# An antibody interface with DNA polymerase III subunit psi

The target is the psi subunit of DNA polymerase III from Bacteroidota, or possibly one domain of it.

Target sequence: MNTLDIQNPEQLFQSQKVFGSIALDNTFQTKVRVLVLHETATDLSEEDRGLAEKILGAAKVSTQEFLILNVFQESLSVHQAIQLYQPEVILVFSESKYTLGKNMSLPLFEILEIGGAKILRSVPLSVLPAHKNEREVLWKRLQTLFNLK

Starting antibody Fv: VH: DVQLQESGPSLVKPSQTLSLTCSVTGDSDTDFTSSWIRKFPGNRLEYMGYVDFYEFEFYNPSLKSRISITRDTSKNQYYLDLNSVTTEDTATYYCANNGDGYWGQGTLVTVSA VL: DIVLTQSPATLSVTPGNSVSLSCRASQSVGPLSHWYQQKSHESPRLLIKFAGEKASGIPSRFSGSGSGTDFTLSINSVETEDFGMYFCQQDRGDLETFGGGTKLEIK

Predicted complex (target, then binder):
């Protein structure tokens, strides 16, 4: 599931705890297994999108299992991302350790667990092709995140 | 314990392609860039290149377009192809995850007519 | 290319004495210098990584120091098993390079 469910008519009547009515209503869920966040002034280039697919493919995450979002300037907090998408994993490709919240510090290449989601910040996608050591650290973290052993 | 083992021919004729296989066995929780390194007579070591798990590749410019490094994750194997060899390619060839200190035993390849 | 120059080329030592091996880089590699030992008919063995961090299982008599362009491997009280070749290596970029080696031999 992805942002296409926002076009769903049931979302106009939303009964999520954020929107007023109290009910366990799974018809409004936009679940993704992996949420990929970046913050560039423009949409992600085709090259960087292909790189994200390549990286996640190595970790056995198919293109149907992840959603890429641009969180540039219109900040999406980690808690909002969890509420909206209920991901198992959030990958943040950003130079800024504060990308996902005013009071949230995302240390580089450290796995945090918040609200049932595991969160990892990496350097931006565009940096990885020239940075072998960062690719190696990222791979070790992806093995942990996805139990690849 | 991770074990790396090189295999392939020990004698190759000039102008042919040298093809070597690296087989990785044991507990392989070491994630790796799979590297090939060779040692010439006279103890000079030369880094040849790598392929990582994302399929990023690097090849030493001194080998230009003669070299190819590939992998088969289903077999846990890594391959070196070196085209158009000359006697100057005679060396002991190692596969390695040298950043983590894992090296194969090395295989001597002699290029001779 | 980053050239690593090792000195001396050969070092003769009586077991029990201490030695230092030098490696100089043609440009700064920060802490990204490493040391290997290679005995005859054996694979290289990682001794020191990141200039000063001993690899797993390496005896306490081995130590490394330096940063930038100048690096030193020290062996306190050389044992007979320590004789062989020693190489420094850098991996700052994709192209890794090795020094020419120092042969440690019995005096």
């Amino acid at each position: 599931m992805n942002t296409l469910d926002i076009q769903n008519p049931e979302q106009l009547f939303q009964s999520q705890k954020v929107f007023g009515s109290i009910a366990l209503d799974n018809t409004f869920q936009t679940k993704v297994r992996v949420l990929v966040l970046h913050e560039t002034a423009t949409d992600l280039s085709e090259e960087d999108r292909g790189l994200a697919e390549k990286i996640l493919g190595a970790a056995k995450v198919s293109t149907q299992e992840f959603l890429i979002l641009n969180v540039f300037q219109e900040s999406l907090s980690v808690h909002q991302a969890i509420q909206l998408y209920q991901p198992e994993v959030i990958l943040v490709f950003s130079e800024s350790k504060y990308t996902l919240g005013k009071n949230m510090s995302l240390p580089l290449f450290e796995i945090l667990e918040i609200g049932g989601a595991k969160i990892l910040r990496s350097v931006p996608l565009s940096v990885l092709p020239a940075h072998k050591n960062e690719r190696e650290v990222l791979w070790k973290r992806l093995q942990t995140l996805f139990n690849l052993k | 314990d991770v074990q790396l083992q090189e295999s392939g021919p020990s004698l190759v004729k000039p102008s042919q392609t040298l093809s070597l296989t690296c087989s990785v066995t044991g507990d392989s929780d070491t994630d790796f860039t799979s590297s090939w390194i060779r040692k010439f007579p006279g103890n000079r070591l030369e880094y040849m290149g790598y392929v990582d798990f994302y399929e990023f590749e690097f090849y030493n410019p001194s080998l230009k377009s003669r070299i190819s490094i590939t992998r088969d994750t289903s077999k846990n194997q890594y391959y070196l192809d070196l085209n158009s060899v000359t006697t100057e390619d005679t060396a002991t060839y190692y596969c390695a995850n040298n950043g983590d200190g894992y090296w194969g035993q090395g295989t001597l390849v002699t290029v001779s007519a | 290319d980053i050239v690593l120059t090792q000195s001396p080329a050969t070092l003769s030592v009586t077991p029990g004495n201490s030695v230092s091996l030098s490696c100089r880089a043609s440009q700064s590699v920060g802490p990204l210098s490493h040391w290997y030992q290679q005995k005859s008919h054996e694979s290289p063995r990682l001794l020191i990584k990141f200039a000063g961090e001993k690899a797993s299982g390496i005896p306490s008599r081995f130590s490394g120091s330096g940063s930038g362009t100048d690096f030193t491997l020290s062996i306190n009280s050389v044992e007979t098993e320590d004789f062989g070749m020693y190489f420094c290596q850098q991996d700052r970029g994709d192209l890794e390079t090795f020094g020419g080696g120092t042969k440690l031999e019995i005096k």

The site is mostly helical. It combines hydrophobic target residues, including L51, I55, A58, L138, W139 and L142, with charged ones such as K132, R135, E136 and K140. Antibody residues are marked heavy or light and numbered sequentially along each chain. All structures and outcomes here are computed, so every verdict on binding is a prediction rather than a measurement.

## CDR-H2 and its neighbouring loops

Which better describes the heavy Y50W design: a stronger predicted binder than the starting antibody, or a weaker one?

Result: A much weaker one. Heavy Y50 rests against target K132 and hydrogen-bonds to target R135. Tryptophan is bulkier and lacks the hydroxyl, so it may fit poorly between these long side chains. The mutant cannot be placed reliably on the target, which leaves that explanation an inference.

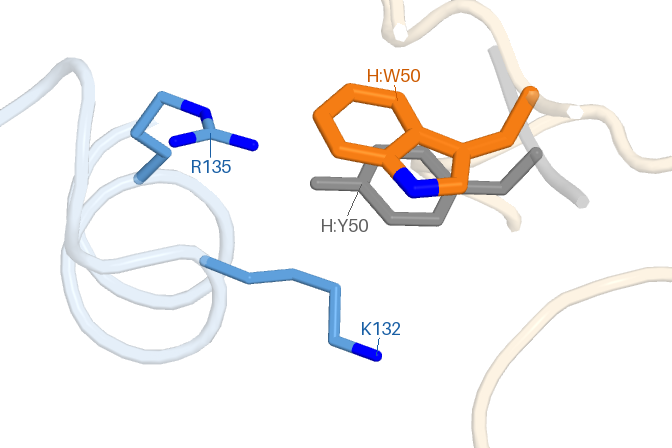
Heavy Y50W beside target K132 and R135, with the old side chain in gray, the new one in orange and target residues in blue. Only one of the repeated predictions is pictured each time, with dashes for its possible hydrogen bonds; the text follows the consensus of the predictions, so the two can differ.

Does heavy Y54K raise predicted binding?

Result: It doesn't; it lowers it sharply. Heavy Y54 nestles among target I55, A58, R135, L138, W139 and L142, and hydrogen-bonds to the backbone of R135 and W139. The lysine design has no dependable bound structure, but trading a broad ring for a flexible, charged chain probably suits this largely hydrophobic pocket badly.

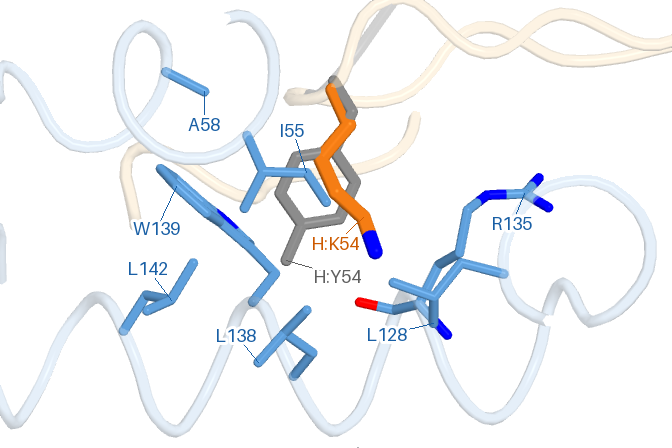
Heavy Y54K, laid onto the earlier design's pose, among target I55, A58, R135, L138, W139 and L142.

Could heavy F32W, Y50Q and D52E together weaken the interaction?

Result: Yes, they are predicted to weaken it greatly. In the starting antibody, heavy F32 has no consistent target contact, while heavy Y50 hydrogen-bonds to target R135 and heavy D52 forms a salt bridge with it. Removing the tyrosine ring and lengthening the acid may disturb that arrangement. However, the new binding mode is uncertain, and no single mutation can be blamed. The starting antibody remains the best design so far.

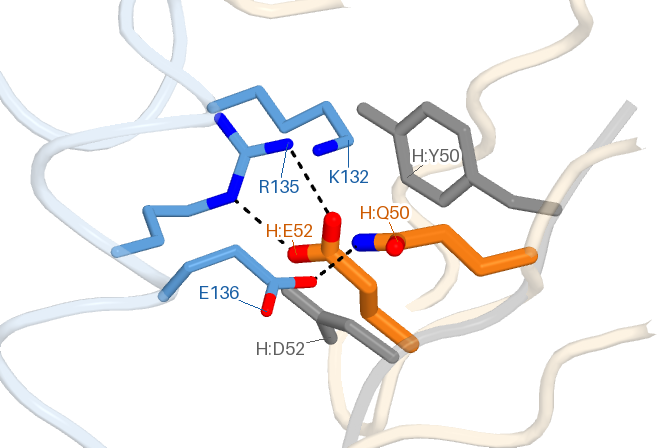
Heavy Y50Q and D52E with target K132, R135 and E136.

What do heavy F53Y, heavy E55D and light D91N do to binding?

Result: They enhance predicted binding. Heavy Y53 keeps the ring contact with target W139, and now also touches and hydrogen-bonds to target E136. Light N91 makes a backbone hydrogen bond to target N133, which the aspartate only grazes. Heavy D55, like the glutamate, just brushes target K54. The added polar contacts may help, though the credit cannot be divided. All three mutations are carried forward.

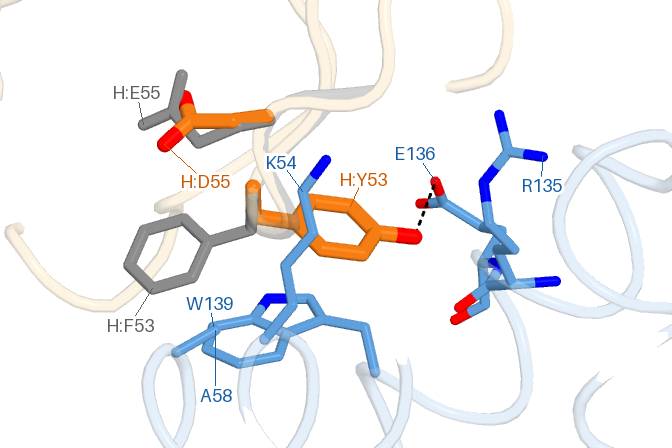
Heavy F53Y and E55D with target K54, A58, R135, E136 and W139.

## CDR-H1, CDR-L3 and the flank of CDR-H2

Tighter or looser binding after heavy S28L, D29V and D31L?

Result: Neither, really; predicted binding is about level with the best design so far. Heavy positions 28 and 29 have no lasting target contact before or after. Heavy L31 lies against target W139, as the aspartate does, and adds a backbone hydrogen bond to it. Much of the new hydrophobic surface seems to find no partner, and the set is not kept.

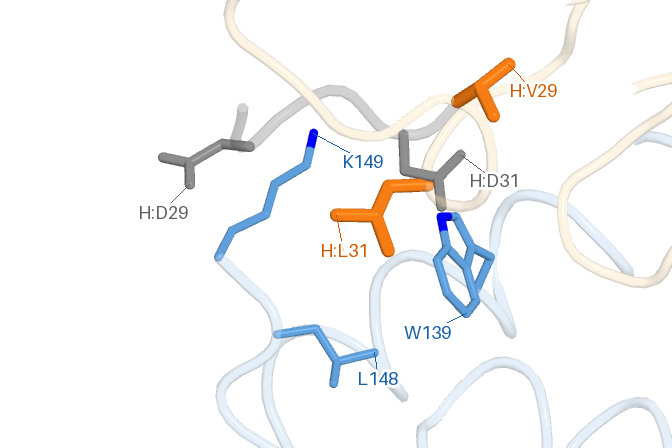
Heavy D31L and D29V with target W139, L148 and K149.

Is the light D94Y design a stronger or a weaker binder than the best design so far?

Result: A far weaker one, by prediction. Light D94 only skims target K132, and the tyrosine finds no stable contact. Heavy Y47 gains a hydrogen bond to target K132, but the bonds from heavy Y53 to target E136 and from light N91 to target N133 disappear. Losing a negative charge near the lysine, along with these wider shifts, may account for the drop.

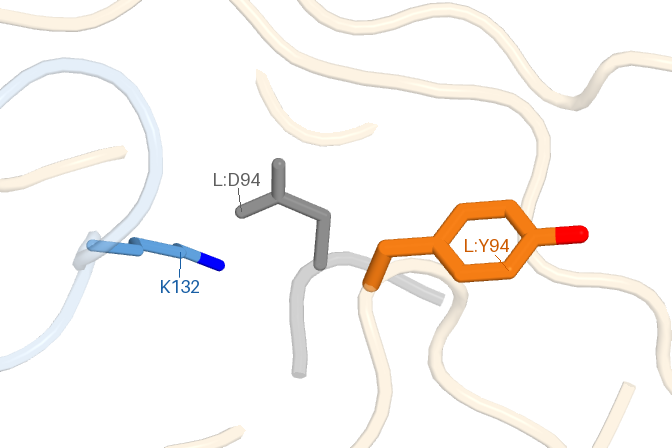
Light D94Y with target K132.

Do heavy D55Y, heavy F56Y and light N91Q raise binding?

Result: They don't; computed binding falls steeply, and no trustworthy complex emerges. Before mutation, heavy F56 sits against target L51, P129 and R135, heavy D55 lies at the edge of target K54, and light N91 makes its backbone bond to target N133. A hydroxyl on a hydrophobic patch, a lost acid or a longer amide could each be responsible.

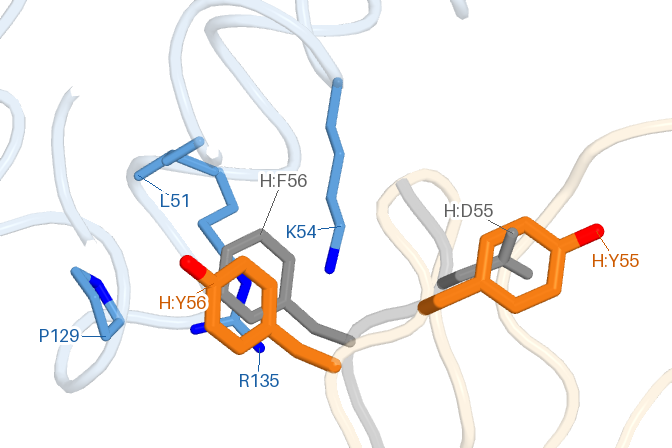
Heavy F56Y and D55Y with target L51, K54, P129 and R135.

Could heavy D29S weaken the interaction?

Result: Unlikely; it is expected to stay similar. The aspartate has no persistent target partner, and the serine only just reaches target Q143. The hydrogen bond from heavy Y53 to target E136 is lost without evident cost, suggesting that it contributes little. Heavy D29 stays.

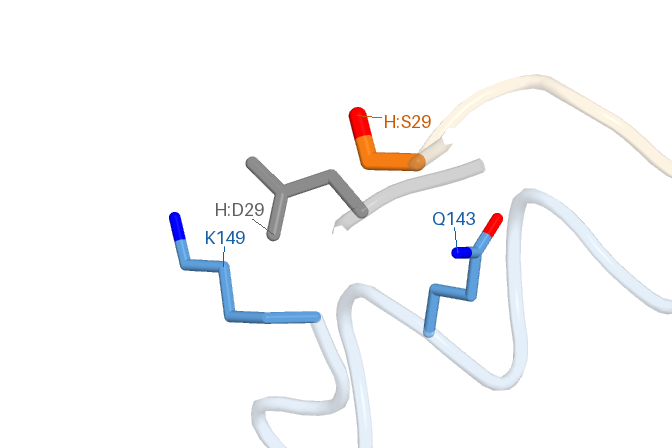
Heavy D29S with target Q143 and K149.

What does heavy T30N do to binding?

Result: It leaves modelled binding essentially unchanged. Threonine grazes target K149, and asparagine grazes both that residue and target Q143. Heavy Y53 again loses its bond to target E136. Exchanging small polar side chains at the rim appears to matter little, and the mutation is set aside.

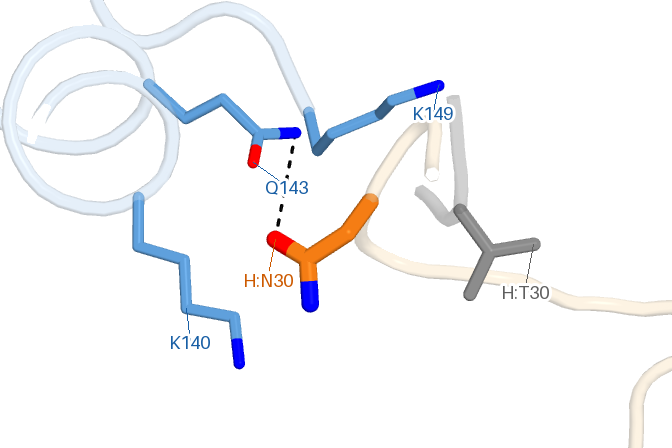
Heavy T30N with target K140, Q143 and K149.

## The aromatic residues of CDR-H2

Tighter or looser binding after heavy Y54F?

Result: Tighter, in the model. Phenylalanine keeps the contacts with target I55, A58, R135, L138, W139 and L142. The tyrosine's hydrogen bonds to the target backbone vanish, as does the bond from heavy Y53 to target E136. A hydroxyl must shed water to enter a pocket, and here its bonds may not repay that cost. Heavy Y54F joins the best design so far.

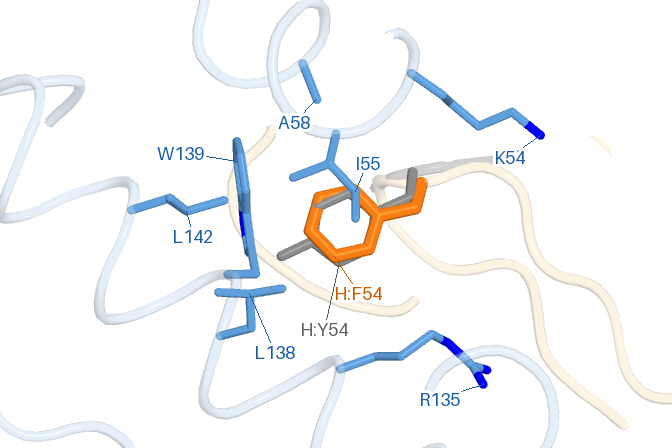
Heavy Y54F among target I55, A58, R135, L138, W139 and L142.

Which better describes the heavy F56I design: a stronger binder than the best design so far, or a weaker one?

Result: Neither; it is predicted to bind about equally. Isoleucine holds on to target L51 and R135 but gives up target P129. Meanwhile, heavy Y53 gains contact with target R135 and a hydrogen bond to the backbone of target E136, and heavy D55 settles against target K54. These adjustments may offset the smaller hydrophobic side chain. Heavy F56 is retained.

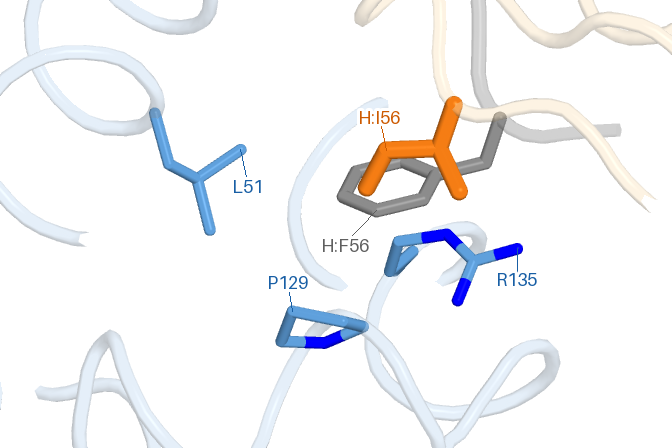
Heavy F56I with target L51, P129 and R135.

## CDR-H1 and the hydrophobic pocket

Does heavy S28A raise binding?

Result: It doesn't; predicted binding is flat. In the best design so far, heavy S28 hydrogen-bonds to the backbone of target K149. Alanine loses that link, while heavy F32 comes to rest on target R135, E136 and W139. The changes may cancel, or both may be minor. The mutation is not adopted.

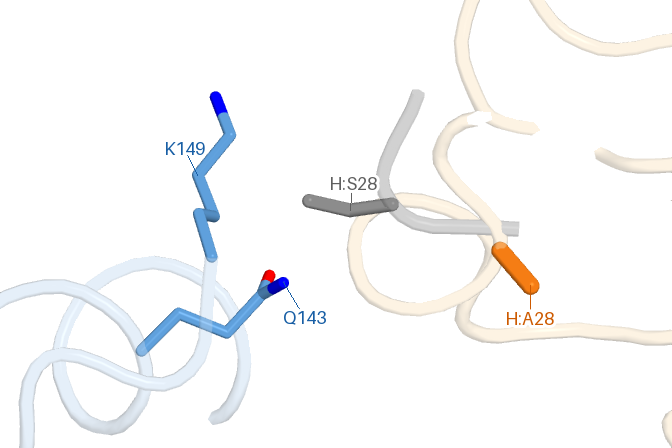
Heavy S28A with target Q143 and K149.

Could heavy F54Q weaken the interaction?

Result: Yes, it is expected to weaken it severely. Heavy F54 occupies the pocket around target I55, A58 and W139, whereas the glutamine design cannot be positioned with any certainty. Glutamine is neutral, so charge alone is unlikely to explain the earlier lysine result. Across the side chains tried here, the pocket seems to prefer a ring, and the less polar the better.

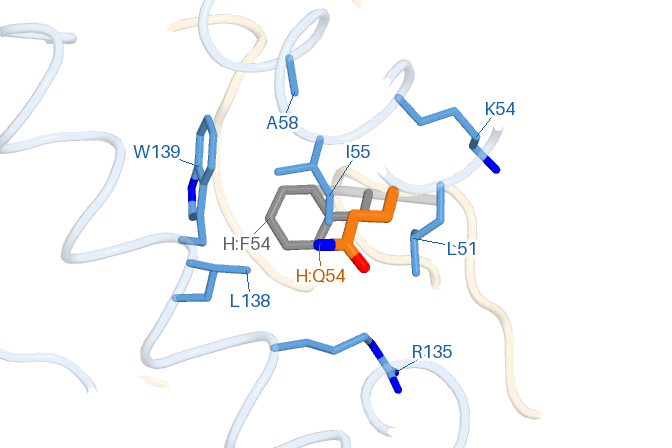
Heavy F54Q among target L51, I55, A58, R135, L138 and W139.

What does heavy D31L on its own do to binding?

Result: It enhances predicted binding and is kept. Heavy D31 touches and hydrogen-bonds to target Q143 and makes a backbone bond to target W139, yet leucine has no regular target contact. Instead, heavy F32 moves onto target R135, E136 and W139, while heavy F54 loses touch with target L138 and L142.

The contacts do not fully explain the gain, since heavy F32 makes the same new contacts with heavy S28A to no net benefit. The earlier design containing heavy D31L shows no gain either, so the effect may depend on the accompanying mutations or on the residue at heavy position 54.

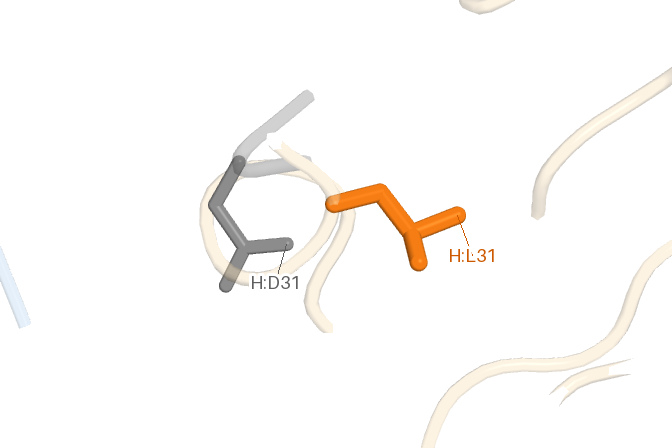
Heavy D31L, with the old binder laid onto the new pose and no target residue near enough to draw.

## The whole interface

The best design overall carries heavy D31L, F53Y, Y54F and E55D, plus light D91N. It is predicted to bind far better than the starting antibody, and its interface is modelled with confidence.

Final sequence: VH: DVQLQESGPSLVKPSQTLSLTCSVTGDSDTLFTSSWIRKFPGNRLEYMGYVDYFDFEFYNPSLKSRISITRDTSKNQYYLDLNSVTTEDTATYYCANNGDGYWGQGTLVTVSA VL: DIVLTQSPATLSVTPGNSVSLSCRASQSVGPLSHWYQQKSHESPRLLIKFAGEKASGIPSRFSGSGSGTDFTLSINSVETEDFGMYFCQQNRGDLETFGGGTKLEIK

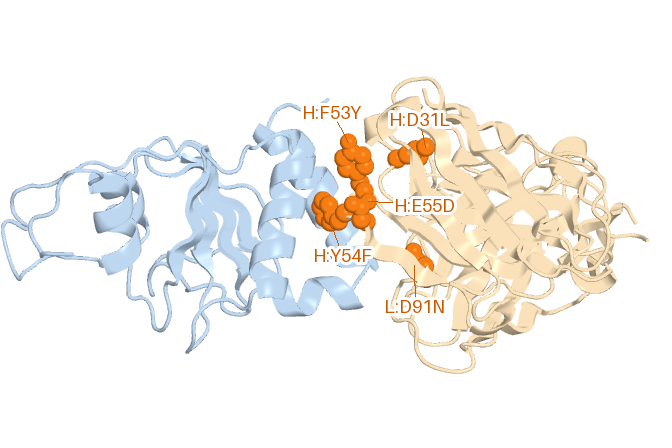
The final complex, with the target in pale blue, the binder in pale orange and side chains that differ from the start as orange spheres.

The predictions favor a hydrophobic centre built on CDR-H2. Phenylalanine is the best residue tried at heavy 54, against target I55, A58, R135 and W139. Rings at heavy 32 and 53 also cover target W139, and either phenylalanine or isoleucine serves at heavy 56, beside target L51.

Around this centre, the favored design pairs acids with the target's bases: heavy D52 with target R135, heavy D100 with target K140, and light E96 with target K132, though none is tested alone. It also keeps tyrosine at heavy 50 and aspartate at light 94. Heavy 28 to 30 tolerate the changes tried, and leucine is preferred at heavy 31 in the final setting.

The predictions argue against lysine or glutamine in the pocket, tryptophan at heavy 50 and tyrosine at light 94. They also give little reason to add hydrogen bonds for their own sake, as a well-seated nonpolar ring appears to be worth more in this pocket.